Designing a minibinder against an NlpE C-terminal OB domain

A tryptophan on a beta strand marks this site on the NlpE C-terminal OB domain-containing protein from Cytophagales, with loops bearing hydrophobic and acidic side chains around it. The binder is a 63-residue minibinder with two helices.

Target sequence: MNKLFYALLLIGLFSACHEREIHCDEGEGQRFEVKNQEGWVFFDDRFDTYVVRHHVEGTIDSFRTYIICNVTNELKDEEQSILFSGEAQPLKKKHQPSMLIAGEEFFVISLREVMLAPHEQQI

Starting binder: NEVEELEAELARIYRKLMRALAIARELEAKGELSPELREEVKQLWFEFFVQLVKVLKARRAAQ

Structure prediction before any mutation:
């Protein structure tokens, strides 16, 4: 039945574009503080903005993706490892995309402090 | 082409990562996971994500 096959193909094609910007009010649930955590900043097409990815301390495969709602120009210049602090909140379920990997969790963060991570601390 | 080369490198890194992760999970279940292997797995995850972002950027540029 060719019509079902075409419908499945069309569904697969619709996932290619995402233009929405994530604002600080896109979180839900309990707010919490993040203090001096290591992360890697990059542009994430799923959110059309910059995120910081944090490998959860002491785990071998748990990650938090914090969508930065208050991006500064210095964070946009290049992908970089940082030490970051701020106030975070779980991302609203309606804004959560497909995970890149199993165990990825999504948050919105308002960054308060950002420092470039020293090269030696990341090796 | 460039996309194919980047994807091949991603696949290579993924295979290294999956092997290291399988070993780390087994050792962790026994309480025998060393700090050195934890760090190696963390580094492989980092290399994987860096390469993944390169692939996604290259795919977008080719469209």
């Amino acid at each position: 039945m060719n019509k079902l096959f075409y419908a499945l193909l069309l569904i697969g094609l619709f996932s290619a574009c995402h233009e929405r910007e994530i604002h600080c009010d896109e979180g839900e649930g309990q707010r919490f503080e993040v203090k001096n955590q290591e992360g890697w900043v990059f542009f994430d097409d799923r959110f059309d903005t910059y995120v910081v990815r944090h490998h959860v301390e002491g785990t071998i495969d748990s990650f938090r993706t914090y969508i930065i709602c208050n991006v500064t120009n210095e964070l946009k210049d290049e992908e970089q490892s940082i030490l970051f602090s701020g106030e975070a909140q779980p991302l609203k379920k309606k804004h959560q995309p497909s995970m890149l990997i199993a165990g990825e969790e999504f948050f919105v963060i308002s960054l308060r402090e950002v420092m470039l991570a020293p090269h030696e601390q990341q090796i | 082409n460039e996309v194919e080369e980047l994807e091949a490198e991603l696949a290579r890194i993924y295979r290294k990562l999956m092997r290291a992760l399988a070993i780390a999970r087994e050792l962790e279940a026994k309480g025998e996971l060393s700090p050195e292997l934890r760090e190696e797995v963390k580094q492989l995850w980092f290399e994987f994500f860096v390469q993944l972002v390169k692939v996604l950027k290259a795919r977008r540029a080719a469209q």

All structures and outcomes here are computed predictions about the interface, not measurements. Each variant makes one or more swaps in the parent sequence, meaning the best binder so far.

Does the K30R variant gain or lose affinity for the target? Neither; predicted affinity is about the same. Binder position 30, on the first helix, makes no lasting contact with the target as lysine or as arginine, and the swap preserves its positive charge. The parent sequence keeps K30.

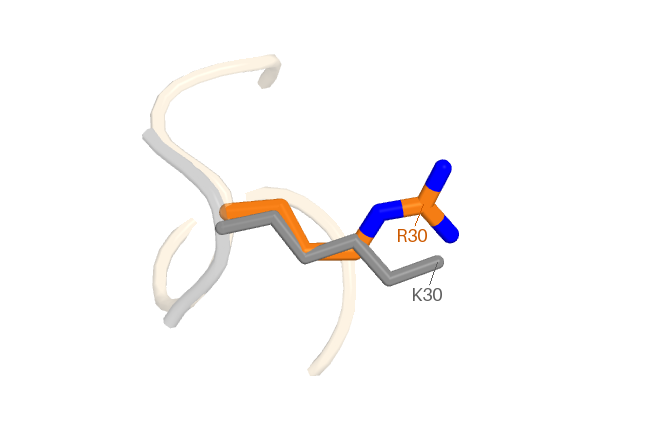
Close-up of K30R, with the old side chain gray and the new one orange; target residues, blue in other close-ups, are too distant to be drawn. Each close-up shows one of several predicted models, with close polar atoms joined by dashes; the text follows the consensus of the predictions, so the two can differ.

Gain, loss or no change from K42R+L52Q? A large predicted loss. On the binder's second helix, arginine at 42 still rests against target H55 but lacks the lysine's salt bridge to target E38. Glutamine at 52 sets a polar group against target L100, which leucine only grazed. Binder W45 also loses target H55, while binder F46 picks up target I123. Either swap could be responsible, and neither is kept.

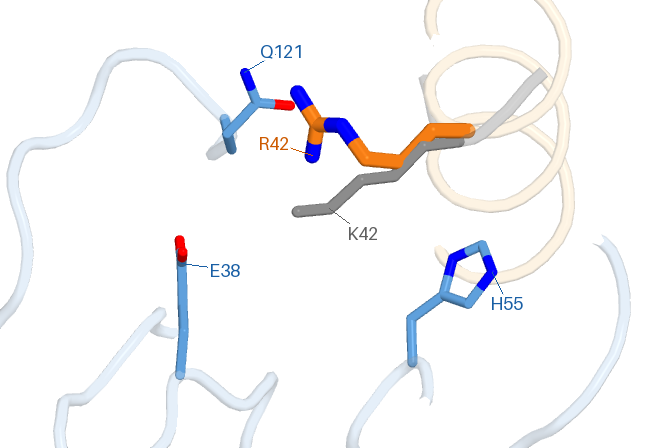
Close-up of K42R with target E38, H55 and Q121.

Would you expect L52Y+L56Q to help this binder engage the target? Yes, it is predicted to help. Tyrosine at 52 turns a glancing contact with target L100 into real packing, and binder F49 now reaches that leucine too. Further along the second helix, glutamine at 56 brushes target D45, where leucine had no regular partner. An aromatic ring plausibly suits the hydrophobic L100, and an amide the acidic loop, but their contributions cannot be separated. Both swaps enter the parent sequence.

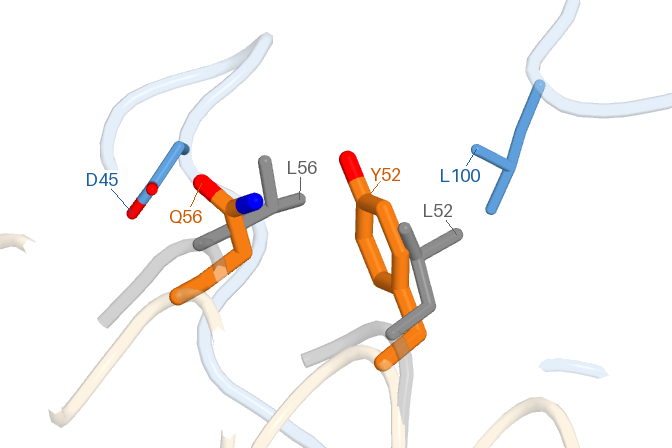
Close-up of L52Y+L56Q with target D45 and L100.

Would dropping K42R on its own from the panel mean missing a better binder? No, it is predicted to bind about the same. Lysine and arginine both lie against target H55, and in this parent sequence the lysine has no salt bridge to give up. K42 stays. This casts some suspicion on L52Q in the earlier pair, although the background has since changed.

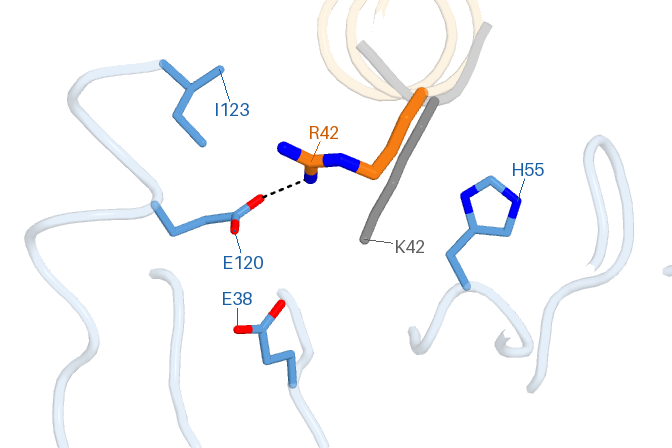
Close-up of K42R with target E38, H55, E120 and I123.

Does F49M compromise recognition of the target? No, modelled recognition is essentially unaffected. Binder F49, midway along the second helix, nestles among target W40, R53, F63, L100 and I101. Methionine gives up target F63 and I101 but finds target F42, so a flexible hydrophobic chain seems to make a roughly even trade. The swap is not adopted.

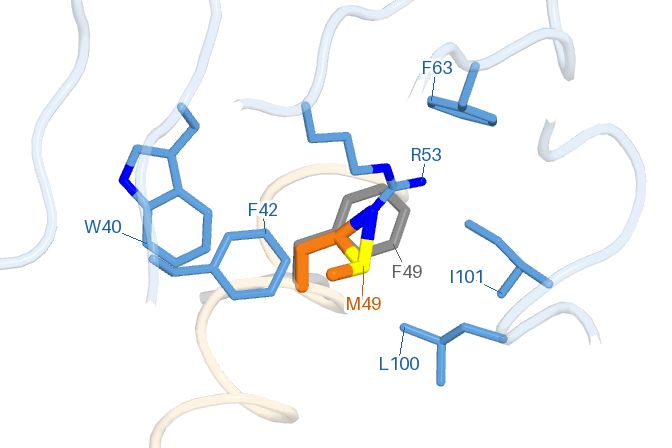
Close-up of F49M with target W40, F42, R53, F63, L100 and I101.

Does the F49Y variant gain or lose affinity? It gains predicted affinity. Tyrosine retains target W40, R53, F63 and L100 and exchanges target I101 for F42, while neighbouring binder F48 comes to rest on target L100. Methionine also reached F42 without benefit, so the advantage may lie in doing so with an aromatic ring that still meets F63. No hydrogen bond appears for the new hydroxyl. Y49 joins the parent sequence.

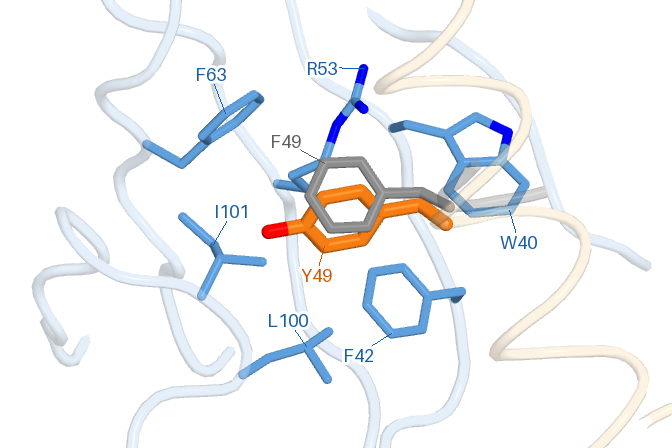
Close-up of F49Y with target W40, F42, R53, F63, L100 and I101.

Gain, loss or no change from Q56Y? A large loss in computed affinity. In the parent sequence, binder Q56 now hydrogen-bonds to the backbone of target F43 and D45. Tyrosine leans on the same residues without those bonds, and the binder shifts. Binder V50 and V53 leave target W40; binder K42 and W45 meet it instead, and K42 pairs with target E38. The bulky ring probably cannot stand in for a slim amide here, and Q56 stays.

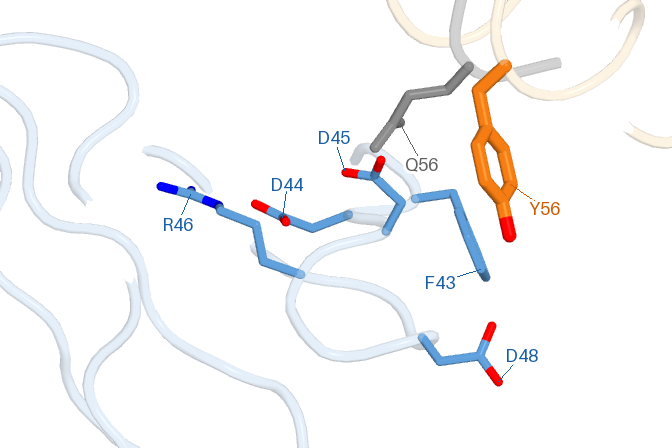
Close-up of Q56Y with target F43, D44, D45, R46 and D48.

Would you expect E28D+F46A to help the binder engage? No, predicted engagement seems unaffected. On the first helix, the shorter aspartate at 28 loses faint contacts with target G58 and I60. On the second, alanine at 46 touches target I123, whereas phenylalanine lay against target W40. Binder Y52 also gains a hydrogen bond to target D44. The ring at 46 looks dispensable, though the swaps could be offsetting each other. Neither is carried forward.

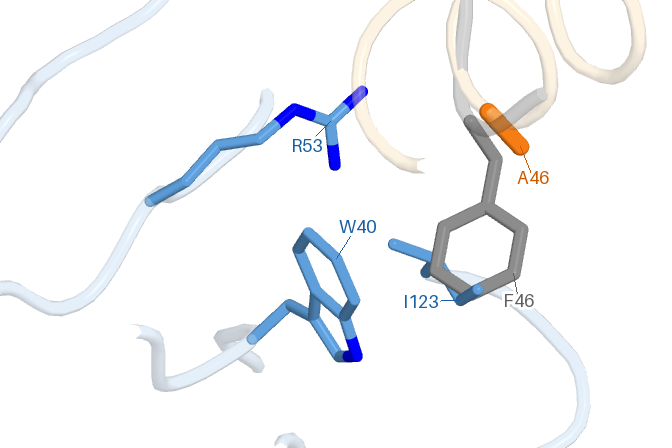
Close-up of F46A with target W40, R53 and I123.

Would leaving out R60A mean missing a better binder? No, drop it; predicted binding declines sharply. Binder R60, near the end of the second helix, lies along target D45 and forms a salt bridge with it. Alanine has neither the reach nor the charge to do so. The binder moves, separating its F48 from target L100 and its Y49 from target F42, which suggests that the arginine helps position the whole helix.

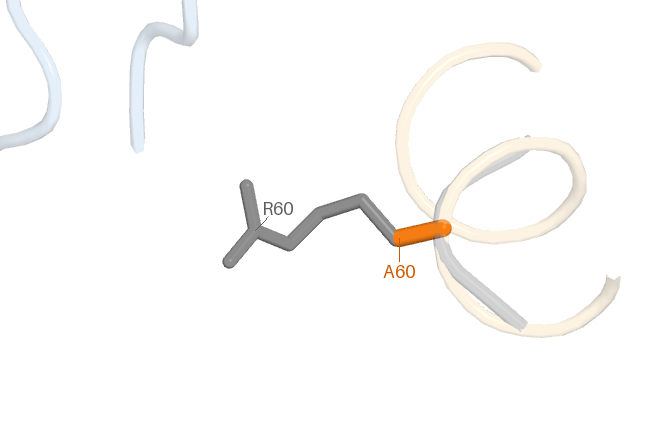
Close-up of R60A, with the old binder laid onto the new pose and no target residue near enough to draw.

Does F48Y compromise recognition of the target? Yes, predicted recognition suffers. Binder F48, on the second helix, covers target L100 and I101, while tyrosine holds on to neither. Binder Y49 also loses target F42, although binder V41 gains target I60. A likely reason is that a hydroxyl is costly to bury against purely hydrocarbon side chains. The parent sequence retains F48.

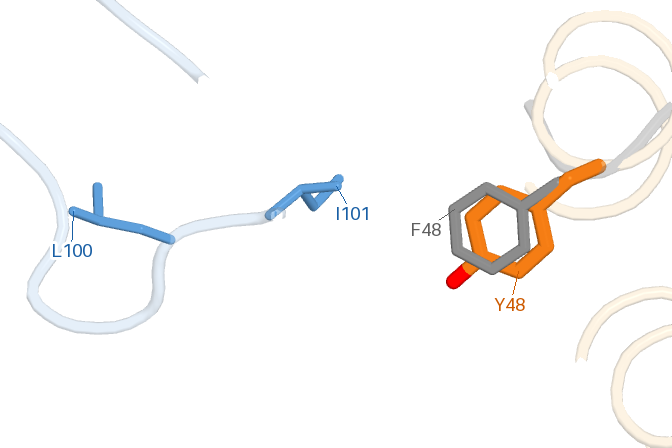
Close-up of F48Y with target L100 and I101.

Does the R38H variant gain or lose affinity? Neither; computed affinity hardly moves. Binder R38, early in the second helix, only skims target G58, T59 and I60. Histidine settles against G58 and I60 and hydrogen-bonds to the T59 backbone. The contacts do not explain why this closer fit brings no benefit. R38 remains.

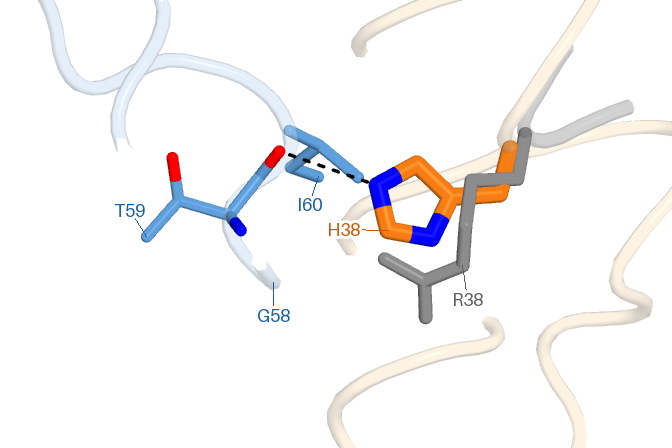
Close-up of R38H with target G58, T59 and I60.

Gain, loss or no change from R60I? A large predicted loss. Isoleucine only just reaches target D45 and cannot replace the arginine's salt bridge. Since both alanine and this larger hydrophobic residue fare badly, binder position 60 appears to need length and positive charge rather than bulk alone. R60 is kept.

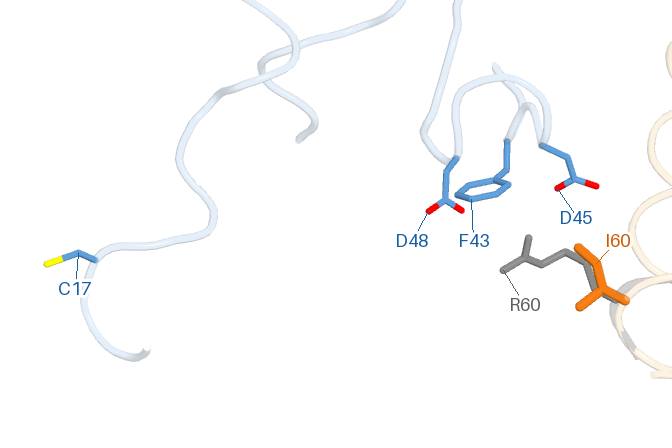
Close-up of R60I with target C17, F43, D45 and D48.

Would you expect V53I to help the binder engage? No, it is predicted to hinder engagement severely. Valine and isoleucine at this second-helix position both meet target W40, F42 and E79, but contacts elsewhere change. Binder R25 stops packing against target I60, binder F46 leaves target W40, and binder Y49 loses target F42 while gaining a hydrogen bond to target R53. The extra carbon may overfill a snug space and nudge the surfaces apart. V53 stays.

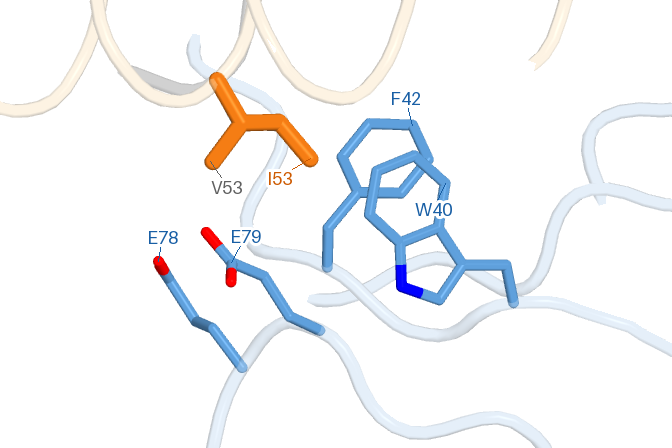
Close-up of V53I with target W40, F42, E78 and E79.

Would dropping F48Y+Y52F mean missing a better binder? No, drop it; modelled binding falls steeply. Tyrosine at 48 again lets go of target L100 and I101, and binder Y49 again loses target F42. Phenylalanine at 52 also fails to keep the tyrosine's contact with target L100. The decline exceeds that of F48Y alone in the same parent sequence, suggesting that a hydroxyl is useful at binder position 52 though unwelcome at 48.

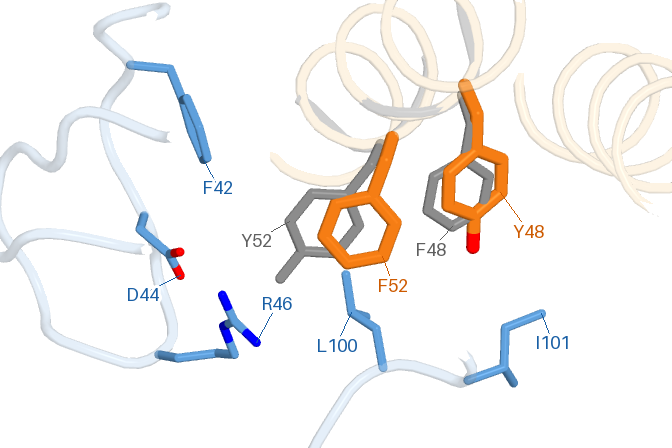
Close-up of F48Y+Y52F with target F42, D44, R46, L100 and I101.

Does F46D compromise recognition of the target? No, predicted recognition improves. Binder position 46 gives up its ring contact with target W40, and the aspartate forms a salt bridge with target R53 while touching target I123. Binder K42 meanwhile loses target H55. Alanine at 46, tried alongside E28D, also reached I123 without a gain, so the new charge pair is the likeliest explanation. D46 goes into the parent sequence.

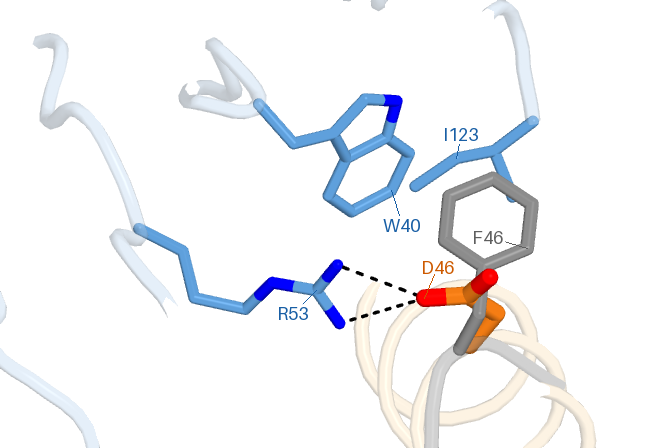
Close-up of F46D with target W40, R53 and I123.

Does the R25N variant gain or lose affinity? Neither; expected affinity is about level. Binder R25 extends from the first helix to rest on target I60 and form a salt bridge with target D61, whereas asparagine merely grazes them. The contacts alone do not explain this tolerance, but salt bridges evidently differ in value. The parent sequence keeps R25.

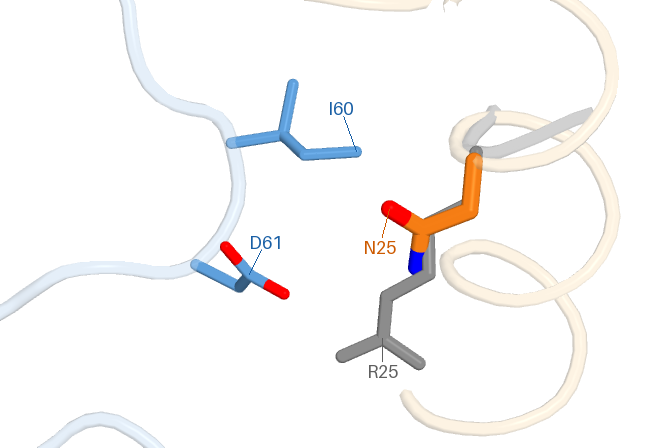
Close-up of R25N with target I60 and D61.

Gain, loss or no change from Q63H? No appreciable change is predicted. Glutamine at the binder's C-terminal tip lightly touches target S15, and histidine finds no consistent partner. There is probably little at stake at so peripheral a position, and Q63 stays.

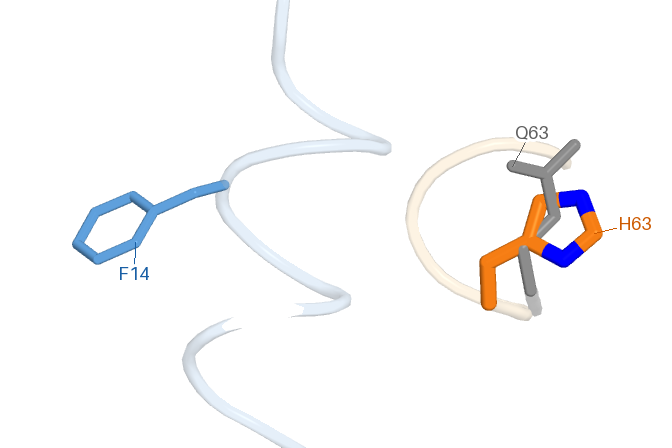
Close-up of Q63H with target F14.

The best design overall carries F46D+Y49 in place of the original phenylalanines together with L52Y+L56Q, making the full set of swaps F46D+F49Y+L52Y+L56Q. It is predicted to bind far better than the starting binder, and its interface is modelled with confidence.

Final binder: NEVEELEAELARIYRKLMRALAIARELEAKGELSPELREEVKQLWDEFYVQYVKVQKARRAAQ

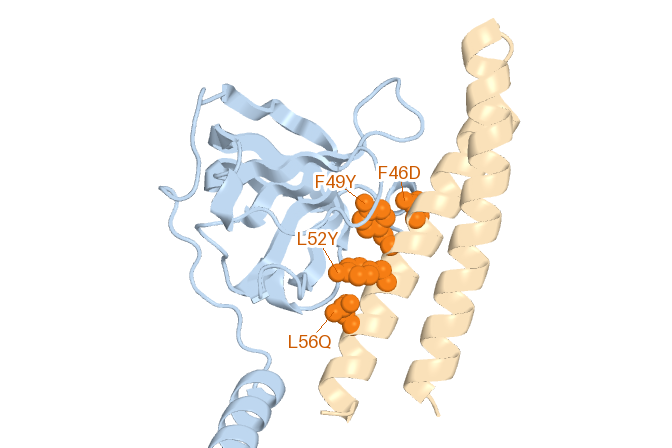
The whole final complex, with the target pale blue, the binder pale orange and the side chains that differ from the start as orange spheres.

What does this target want from a binder? The predictions favor a helix with a closely fitted hydrophobic centre. Tyrosine at binder position 49 and valine at 53 cover target W40 and F42, with binder V50 alongside. Phenylalanine at binder position 48 and tyrosine at 52 hold the target's L100 loop, and that tyrosine also hydrogen-bonds to target D44.

Around this centre, they favor matched polar groups: binder D46 opposite target R53, binder Q56 beside target D45, and binder R60 pairing with target D45 and D48. Binder L21 and W45 meet the target's I60 loop, and binder K57 pairs with target E79, but no swap tests their importance. Binder positions 25, 30, 38 and 63 tolerate the swaps tried, as does 42 when changed alone.

The predictions argue against uncharged, shorter side chains at binder position 60, a bulky ring at 56, extra volume at 53 and a hydroxyl at 48. Even a conservative swap depends on its surroundings: turning phenylalanine into tyrosine raises predicted affinity at binder position 49 and lowers it just one residue earlier.